Tuning a minibinder against a DUF4296 protein

A tryptophan flanked by glutamates marks one end of this largely helical site on a DUF4296 domain-containing protein from Ignavibacteriota. The binder is a 94-residue minibinder that starts with helix 1 lying along the site and helix 2 touching its edge. Nothing here is measured in a lab: the structures and the effect of each substitution are all computed.

Target: MKQVKKISLLILLLLTFCSEPKIKNPDVAKAYVDIMISREDFSYKLDTLALLRNEILGKYQLTNEEYETTIESLKSDEKAWEEFYKEVYKYLDSLKAEAGINN

Starting binder: SKKAERRILVFELKFYKEVLKFLIKKAIKNAKKSKKGKNDKKAIKIDEAKIILRRIDRLLDILAAADDDDDDDDDDDDDDDVDEIFEALLELVD

Structure prediction before any mutation:
């Protein structure tokens, strides 16, 4: 009985997480922000930037091709572009709050 | 279209400006906390970031002036402005 209740709780938690419809745009937007920030922190070391870009994309389980293709598609899809903006600024605001910075 | 490309460019410049402002504020806050931040090897260089911010503001002014002309079908003059903006962006990326 304890094992079944524990498994049921885990399944319920997984269903709650899997029910979120926001799939790939938030991950690409987060990668975009992280890459921009890293570029400004490491602007003098091009080799380090390339490794860090790959590490950031790997964190979000993105290949370079998936990332670049998604960014390019945003330039031709005004609705996707608007949603991308919302996710980009939402994530940047969360980073500001985490660092204790307002504005 | 070139209008859509300009809008994308304005967004990218405004976002880049916000990232730089964030990193400057973070560097200032960290310096206050750590009294010169002996672990600031990764910290943004504030003076260089402020120079880049001024360049971004000039680019945004150029882009705003192009939109004020309000010539939706005028292809001739906009091409020169787009090329200038593109070259300035290549310098920022470098």

Each trial makes one substitution in the parent, meaning the best binder so far.

Trial 1. With lysine 25 to phenylalanine, the binder is predicted to perform like the parent. This helix 1 lysine rests against target Ile101 and hydrogen bonds to the backbone of Asn103. The ring keeps Ile101 and adds Gly100, but the hydrogen bond goes, and binder Lys26 leaves Ile101. The gains and losses seem to cancel, and lysine stays.

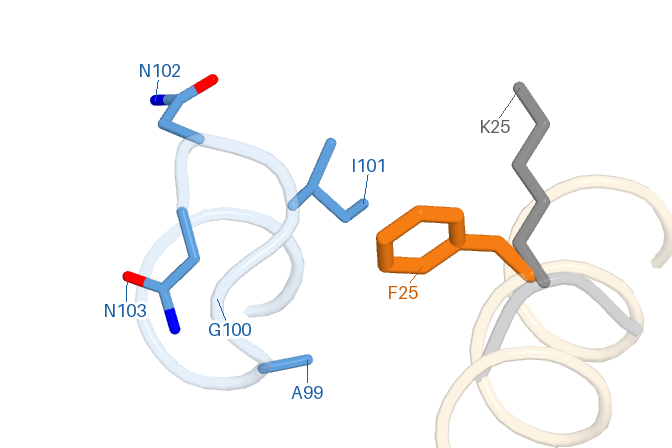
Lysine 25 to phenylalanine, with the old side chain gray, the new one orange, and target residues including Gly100, Ile101 and Asn103 blue. Dashes in these pictures mark polar contacts in a single prediction; a bond that most other predictions lack is treated as absent in the text.

Trial 2. Consider phenylalanine 11 to threonine: predicted affinity falls. In the parent, this helix 1 ring lies against target Trp81 and Tyr85, whereas the variant cannot be placed reliably on the target. A small polar side chain probably cannot cover that aromatic surface.

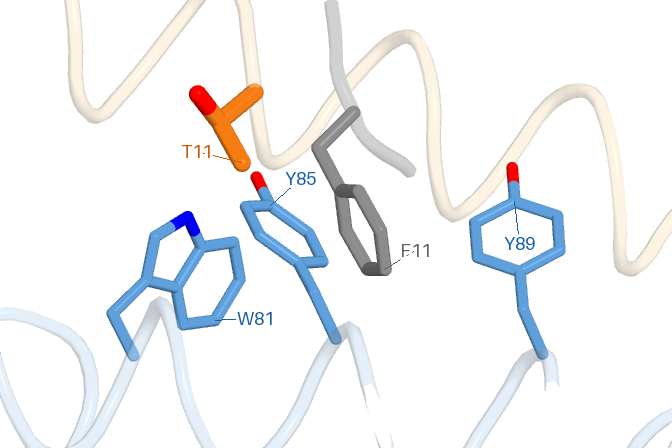
Phenylalanine 11 to threonine, overlaid on the parent's pose near target Trp81, Tyr85 and Tyr89.

Trial 3. Taken alone, lysine 45 to isoleucine is expected to weaken binding. The lysine reaches from helix 2 to target Tyr44, and with isoleucine no dependable complex emerges. A long, flexible chain with a charged tip may suit this polar edge better than a branched hydrocarbon.

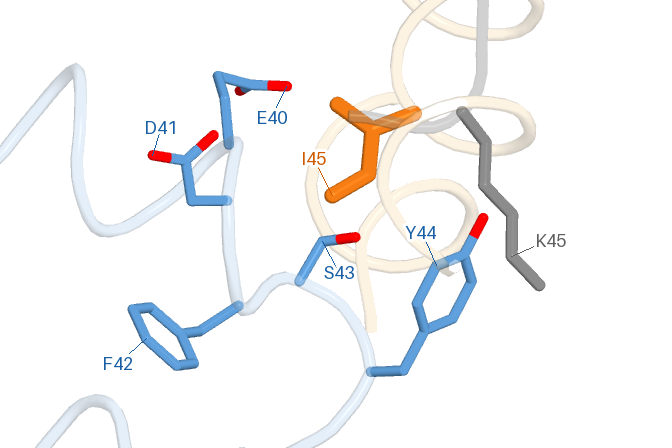
Lysine 45 to isoleucine, overlaid on the parent's pose near target Glu40, Ser43 and Tyr44.

Trial 4. With lysine 25 to glutamate, the modelled binder roughly matches the parent. Glutamate still touches target Ile101, although the hydrogen bond to Asn103 and binder Lys26's contact with Ile101 disappear. Charge appears to matter little here, and the parent is unchanged.

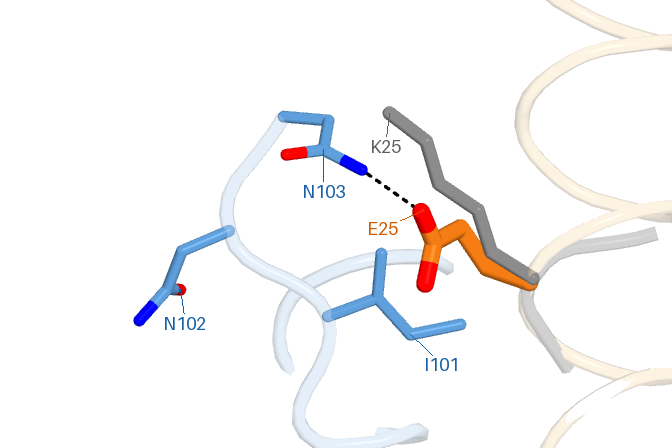
Lysine 25 to glutamate beside target Ile101, Asn102 and Asn103.

Trial 5. Consider lysine 45 to phenylalanine, which lowers computed affinity. An aromatic ring might seem a natural partner for target Tyr44, which the lysine touches, yet the variant's placement is uncertain. Together with the isoleucine result, this suggests that hydrophobicity is no replacement for lysine's charge or flexibility.

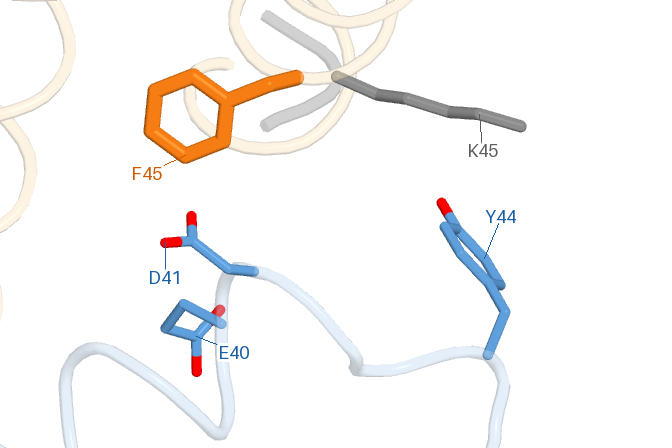
Lysine 45 to phenylalanine, overlaid on the parent's pose near target Glu40, Asp41 and Tyr44.

Trial 6. On its own, glutamate 18 to tyrosine is predicted to loosen binding. This helix 1 glutamate leans on target Tyr89 and forms a salt bridge with Lys96. The variant has no trustworthy bound arrangement, plausibly because neutral tyrosine cannot maintain the charge pair.

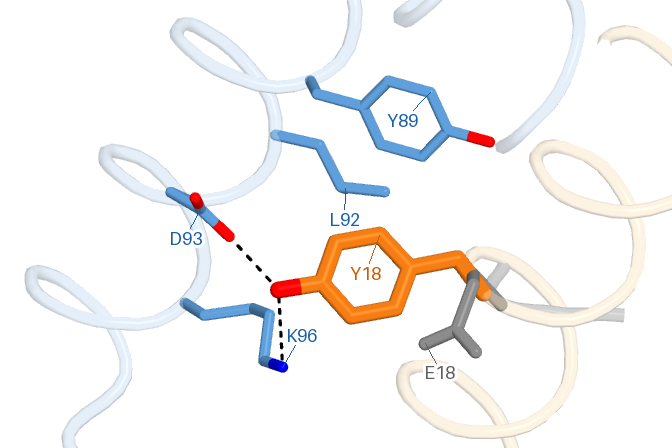
Glutamate 18 to tyrosine near target Tyr89, Leu92 and Lys96.

Trial 7. With phenylalanine 22 to methionine, the binder is computed to underperform the parent. The helix 1 ring nestles among target Ile37, Leu92, Leu95, Lys96 and Ile101, while the methionine variant finds no convincing fit. Both side chains are hydrophobic, so the ring's breadth and rigidity probably count.

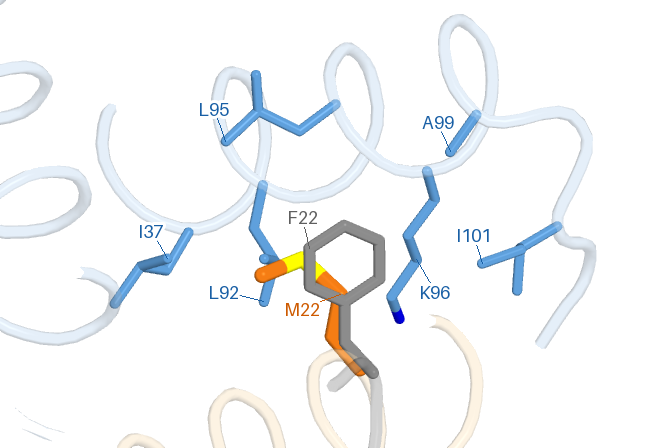
Phenylalanine 22 to methionine, overlaid on the parent's pose among target Ile37, Leu92, Leu95, Lys96 and Ile101.

Trial 8. Consider glutamate 48 to leucine: modelled affinity drops. This helix 2 glutamate has no persistent contact with the target, and the variant cannot be positioned with confidence. The contacts do not explain the result.

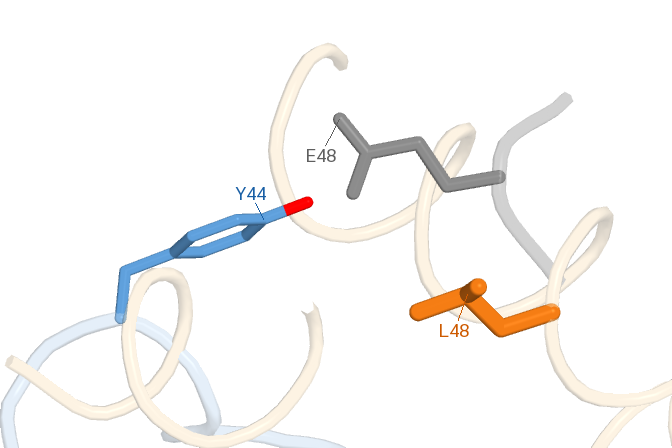
Glutamate 48 to leucine, overlaid on the parent's pose with target Tyr44.

Trial 9. Taken alone, leucine 20 to valine is expected to make binding less tight. The leucine extends from helix 1 to target Glu40, and with valine the binding mode becomes unclear. Valine's shorter reach and lower helix propensity could both contribute. The starting binder is still the parent.

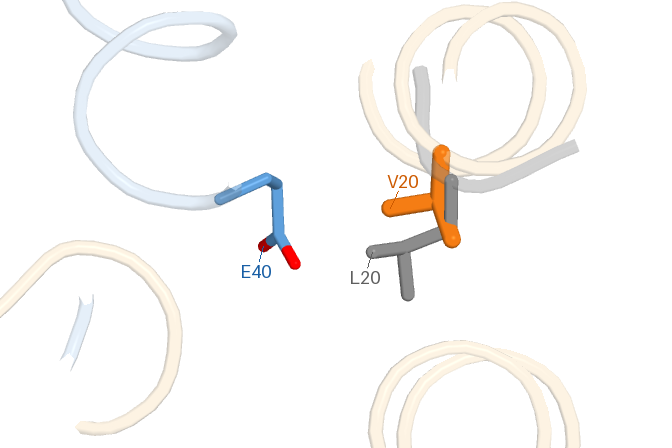
Leucine 20 to valine beside target Glu40.

Trial 10. With alanine 49 to tryptophan, the binder is predicted to outperform the parent by a wide margin. The helix 2 alanine makes no lasting target contact, but the indole both lies against target Glu40 and hydrogen bonds to it. Binder Lys45 also gains hydrogen bonds to target Ser43 and the Glu40 backbone. A large ring carrying an NH donor seems to bridge the gap and anchor helix 2. This variant becomes the parent.

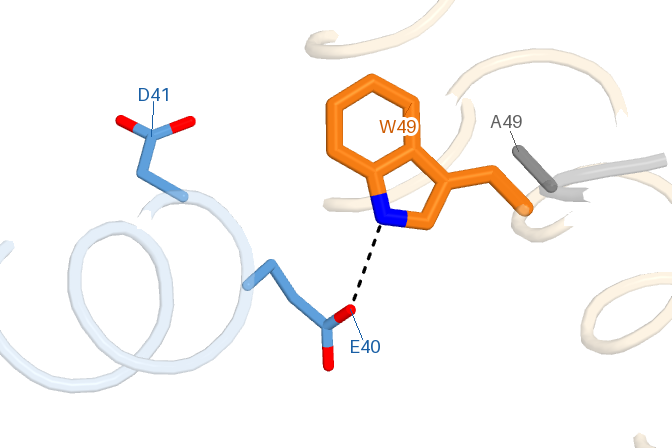
Alanine 49 to tryptophan near target Glu40 and Asp41, with the earlier binder overlaid on the new pose.

Trial 11. Consider phenylalanine 15 to leucine, which raises predicted affinity. In the current parent, this helix 1 ring sits among target Tyr32, Val33, Met36, Tyr85, Val88 and Tyr89. Leucine gives up only Val33 and preserves a backbone hydrogen bond to Tyr89, while binder Val19 now reaches target Leu92. The smaller hydrophobe may let the helix settle more comfortably. Leu15 is carried forward with Trp49.

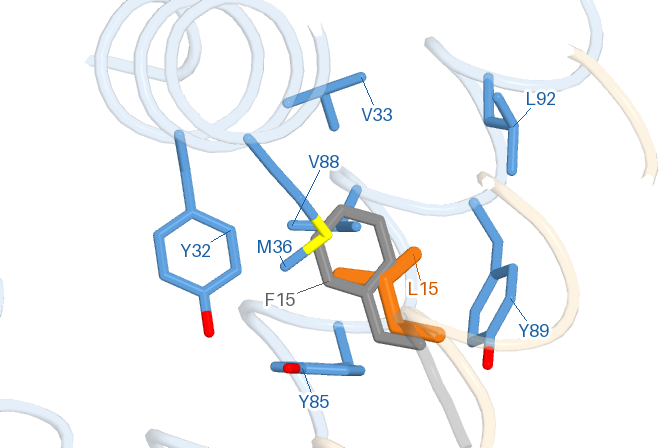
Phenylalanine 15 to leucine among target Tyr32, Val33, Met36, Tyr85, Val88 and Tyr89.

Trial 12. By itself, leucine 23 to alanine is expected to weaken binding greatly. The helix 1 leucine presses against target Glu40, whereas alanine holds no stable contact. Binder Lys45 loses its bond to the Glu40 backbone, and binder Val19 shifts from target Leu92 to Ile37. A new salt bridge from binder Arg7 to target Glu82 does not compensate. Leu23 likely braces the packing around Glu40, and it stays.

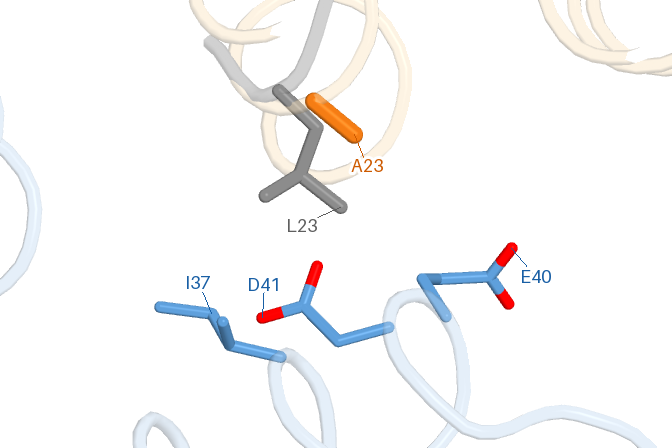
Leucine 23 to alanine near target Ile37, Glu40 and Asp41.

Trial 13. With arginine 7 to phenylalanine, the modelled binder outperforms the parent. The arginine, early in helix 1, only grazes target Glu78, while the ring lies against Glu78, Trp81 and Glu82. Despite the acidic surroundings, covering the tryptophan and the glutamates' carbon chains appears more useful than offering a positive charge. Phe7 joins the parent.

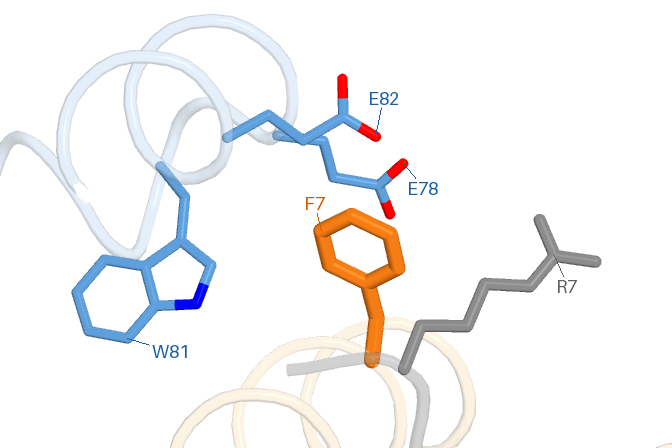
Arginine 7 to phenylalanine beside target Glu78, Trp81 and Glu82.

Trial 14. Consider phenylalanine 7 to glutamine: computed affinity goes down. The ring's packing gives way to a glancing touch on target Glu78. Binder Phe11 also loses target Glu82, and binder Glu12 loses both its contact with target Trp81 and its salt bridge to Lys75. The ring may therefore help seat its neighbours.

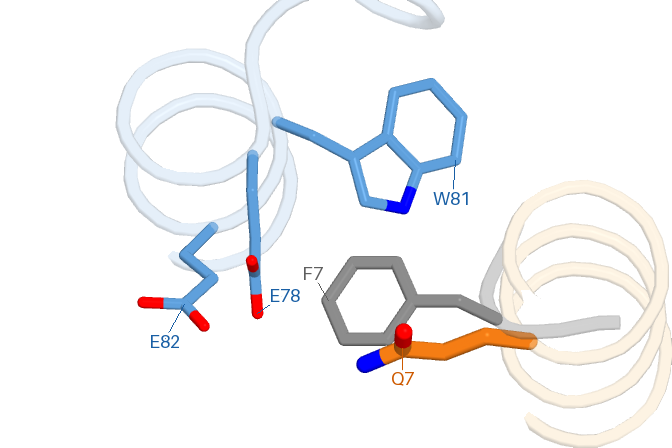
Phenylalanine 7 to glutamine beside target Glu78, Trp81 and Glu82.

Trial 15. Taken alone, lysine 29 to isoleucine is expected to leave binding about as tight as before. This helix 1 position exchanges a hydrogen bond to the backbone of target Ala99 for hydrophobic contact with Ile101, while binder Phe22 loses touch with Ala99. It looks like an even trade, and the parent keeps lysine.

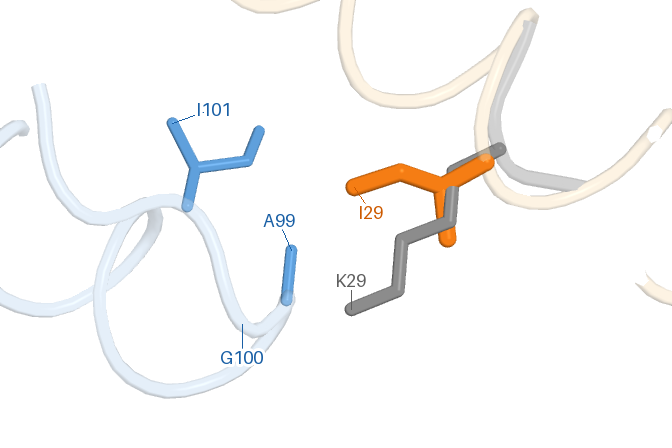
Lysine 29 to isoleucine near target Ala99, Gly100 and Ile101.

Trial 16. With phenylalanine 7 to asparagine, the binder is predicted to underperform the parent. Asparagine keeps none of the ring's contacts with target Glu78, Trp81 and Glu82. Binder Phe11 again loses Glu82, and binder Glu12 loses Trp81. As with glutamine, a polar amide seems a poor substitute for a flat nonpolar face, so Phe7 stays.

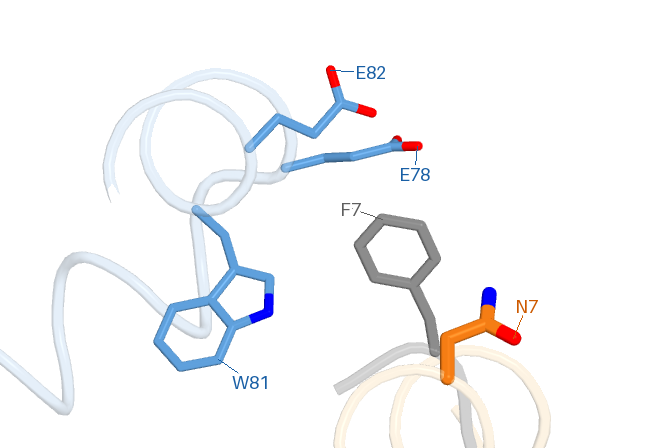
Phenylalanine 7 to asparagine beside target Glu78, Trp81 and Glu82.

The best design combines alanine 49 to tryptophan, phenylalanine 15 to leucine and arginine 7 to phenylalanine. It is predicted to bind far better than the starting binder, with a confidently modelled interface.

Final binder: SKKAERFILVFELKLYKEVLKFLIKKAIKNAKKSKKGKNDKKAIKIDEWKIILRRIDRLLDILAAADDDDDDDDDDDDDDDVDEIFEALLELVD

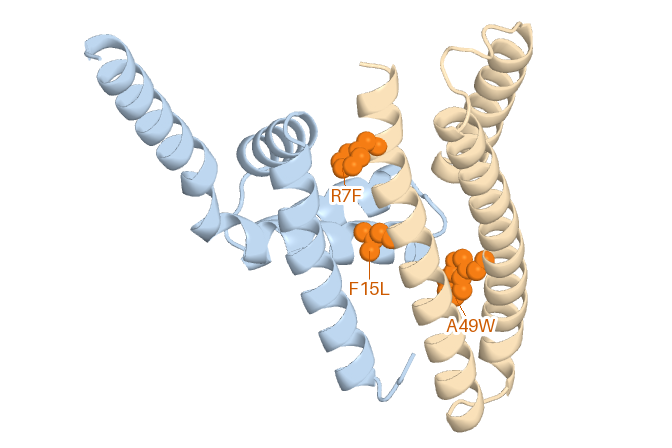
The whole final complex, with the target pale blue, the binder pale orange and the side chains that differ from the start as orange spheres.

For this target, the predictions favor a hydrophobic helix face with carefully sized side chains. Aromatic rings at binder positions 7 and 11 cover the area around target Trp81, and another at 22 fits beside target Leu92 and Leu95. At position 15, leucine is preferred to phenylalanine. Around target Glu40, they favor side chains with enough reach to pack or donate hydrogen bonds: binder Leu20, Leu23, Lys45 and Trp49. Binder Glu18 supplies a charge partner for target Lys96.

The predictions argue against the polar side chains tried at binder positions 7 and 11, tyrosine at 18, methionine at 22, shorter residues at 20 or 23, and hydrophobic replacements for Lys45 or Glu48. Binder positions 25 and 29, which face the target's terminal loop, tolerate the substitutions tried without any clear predicted gain.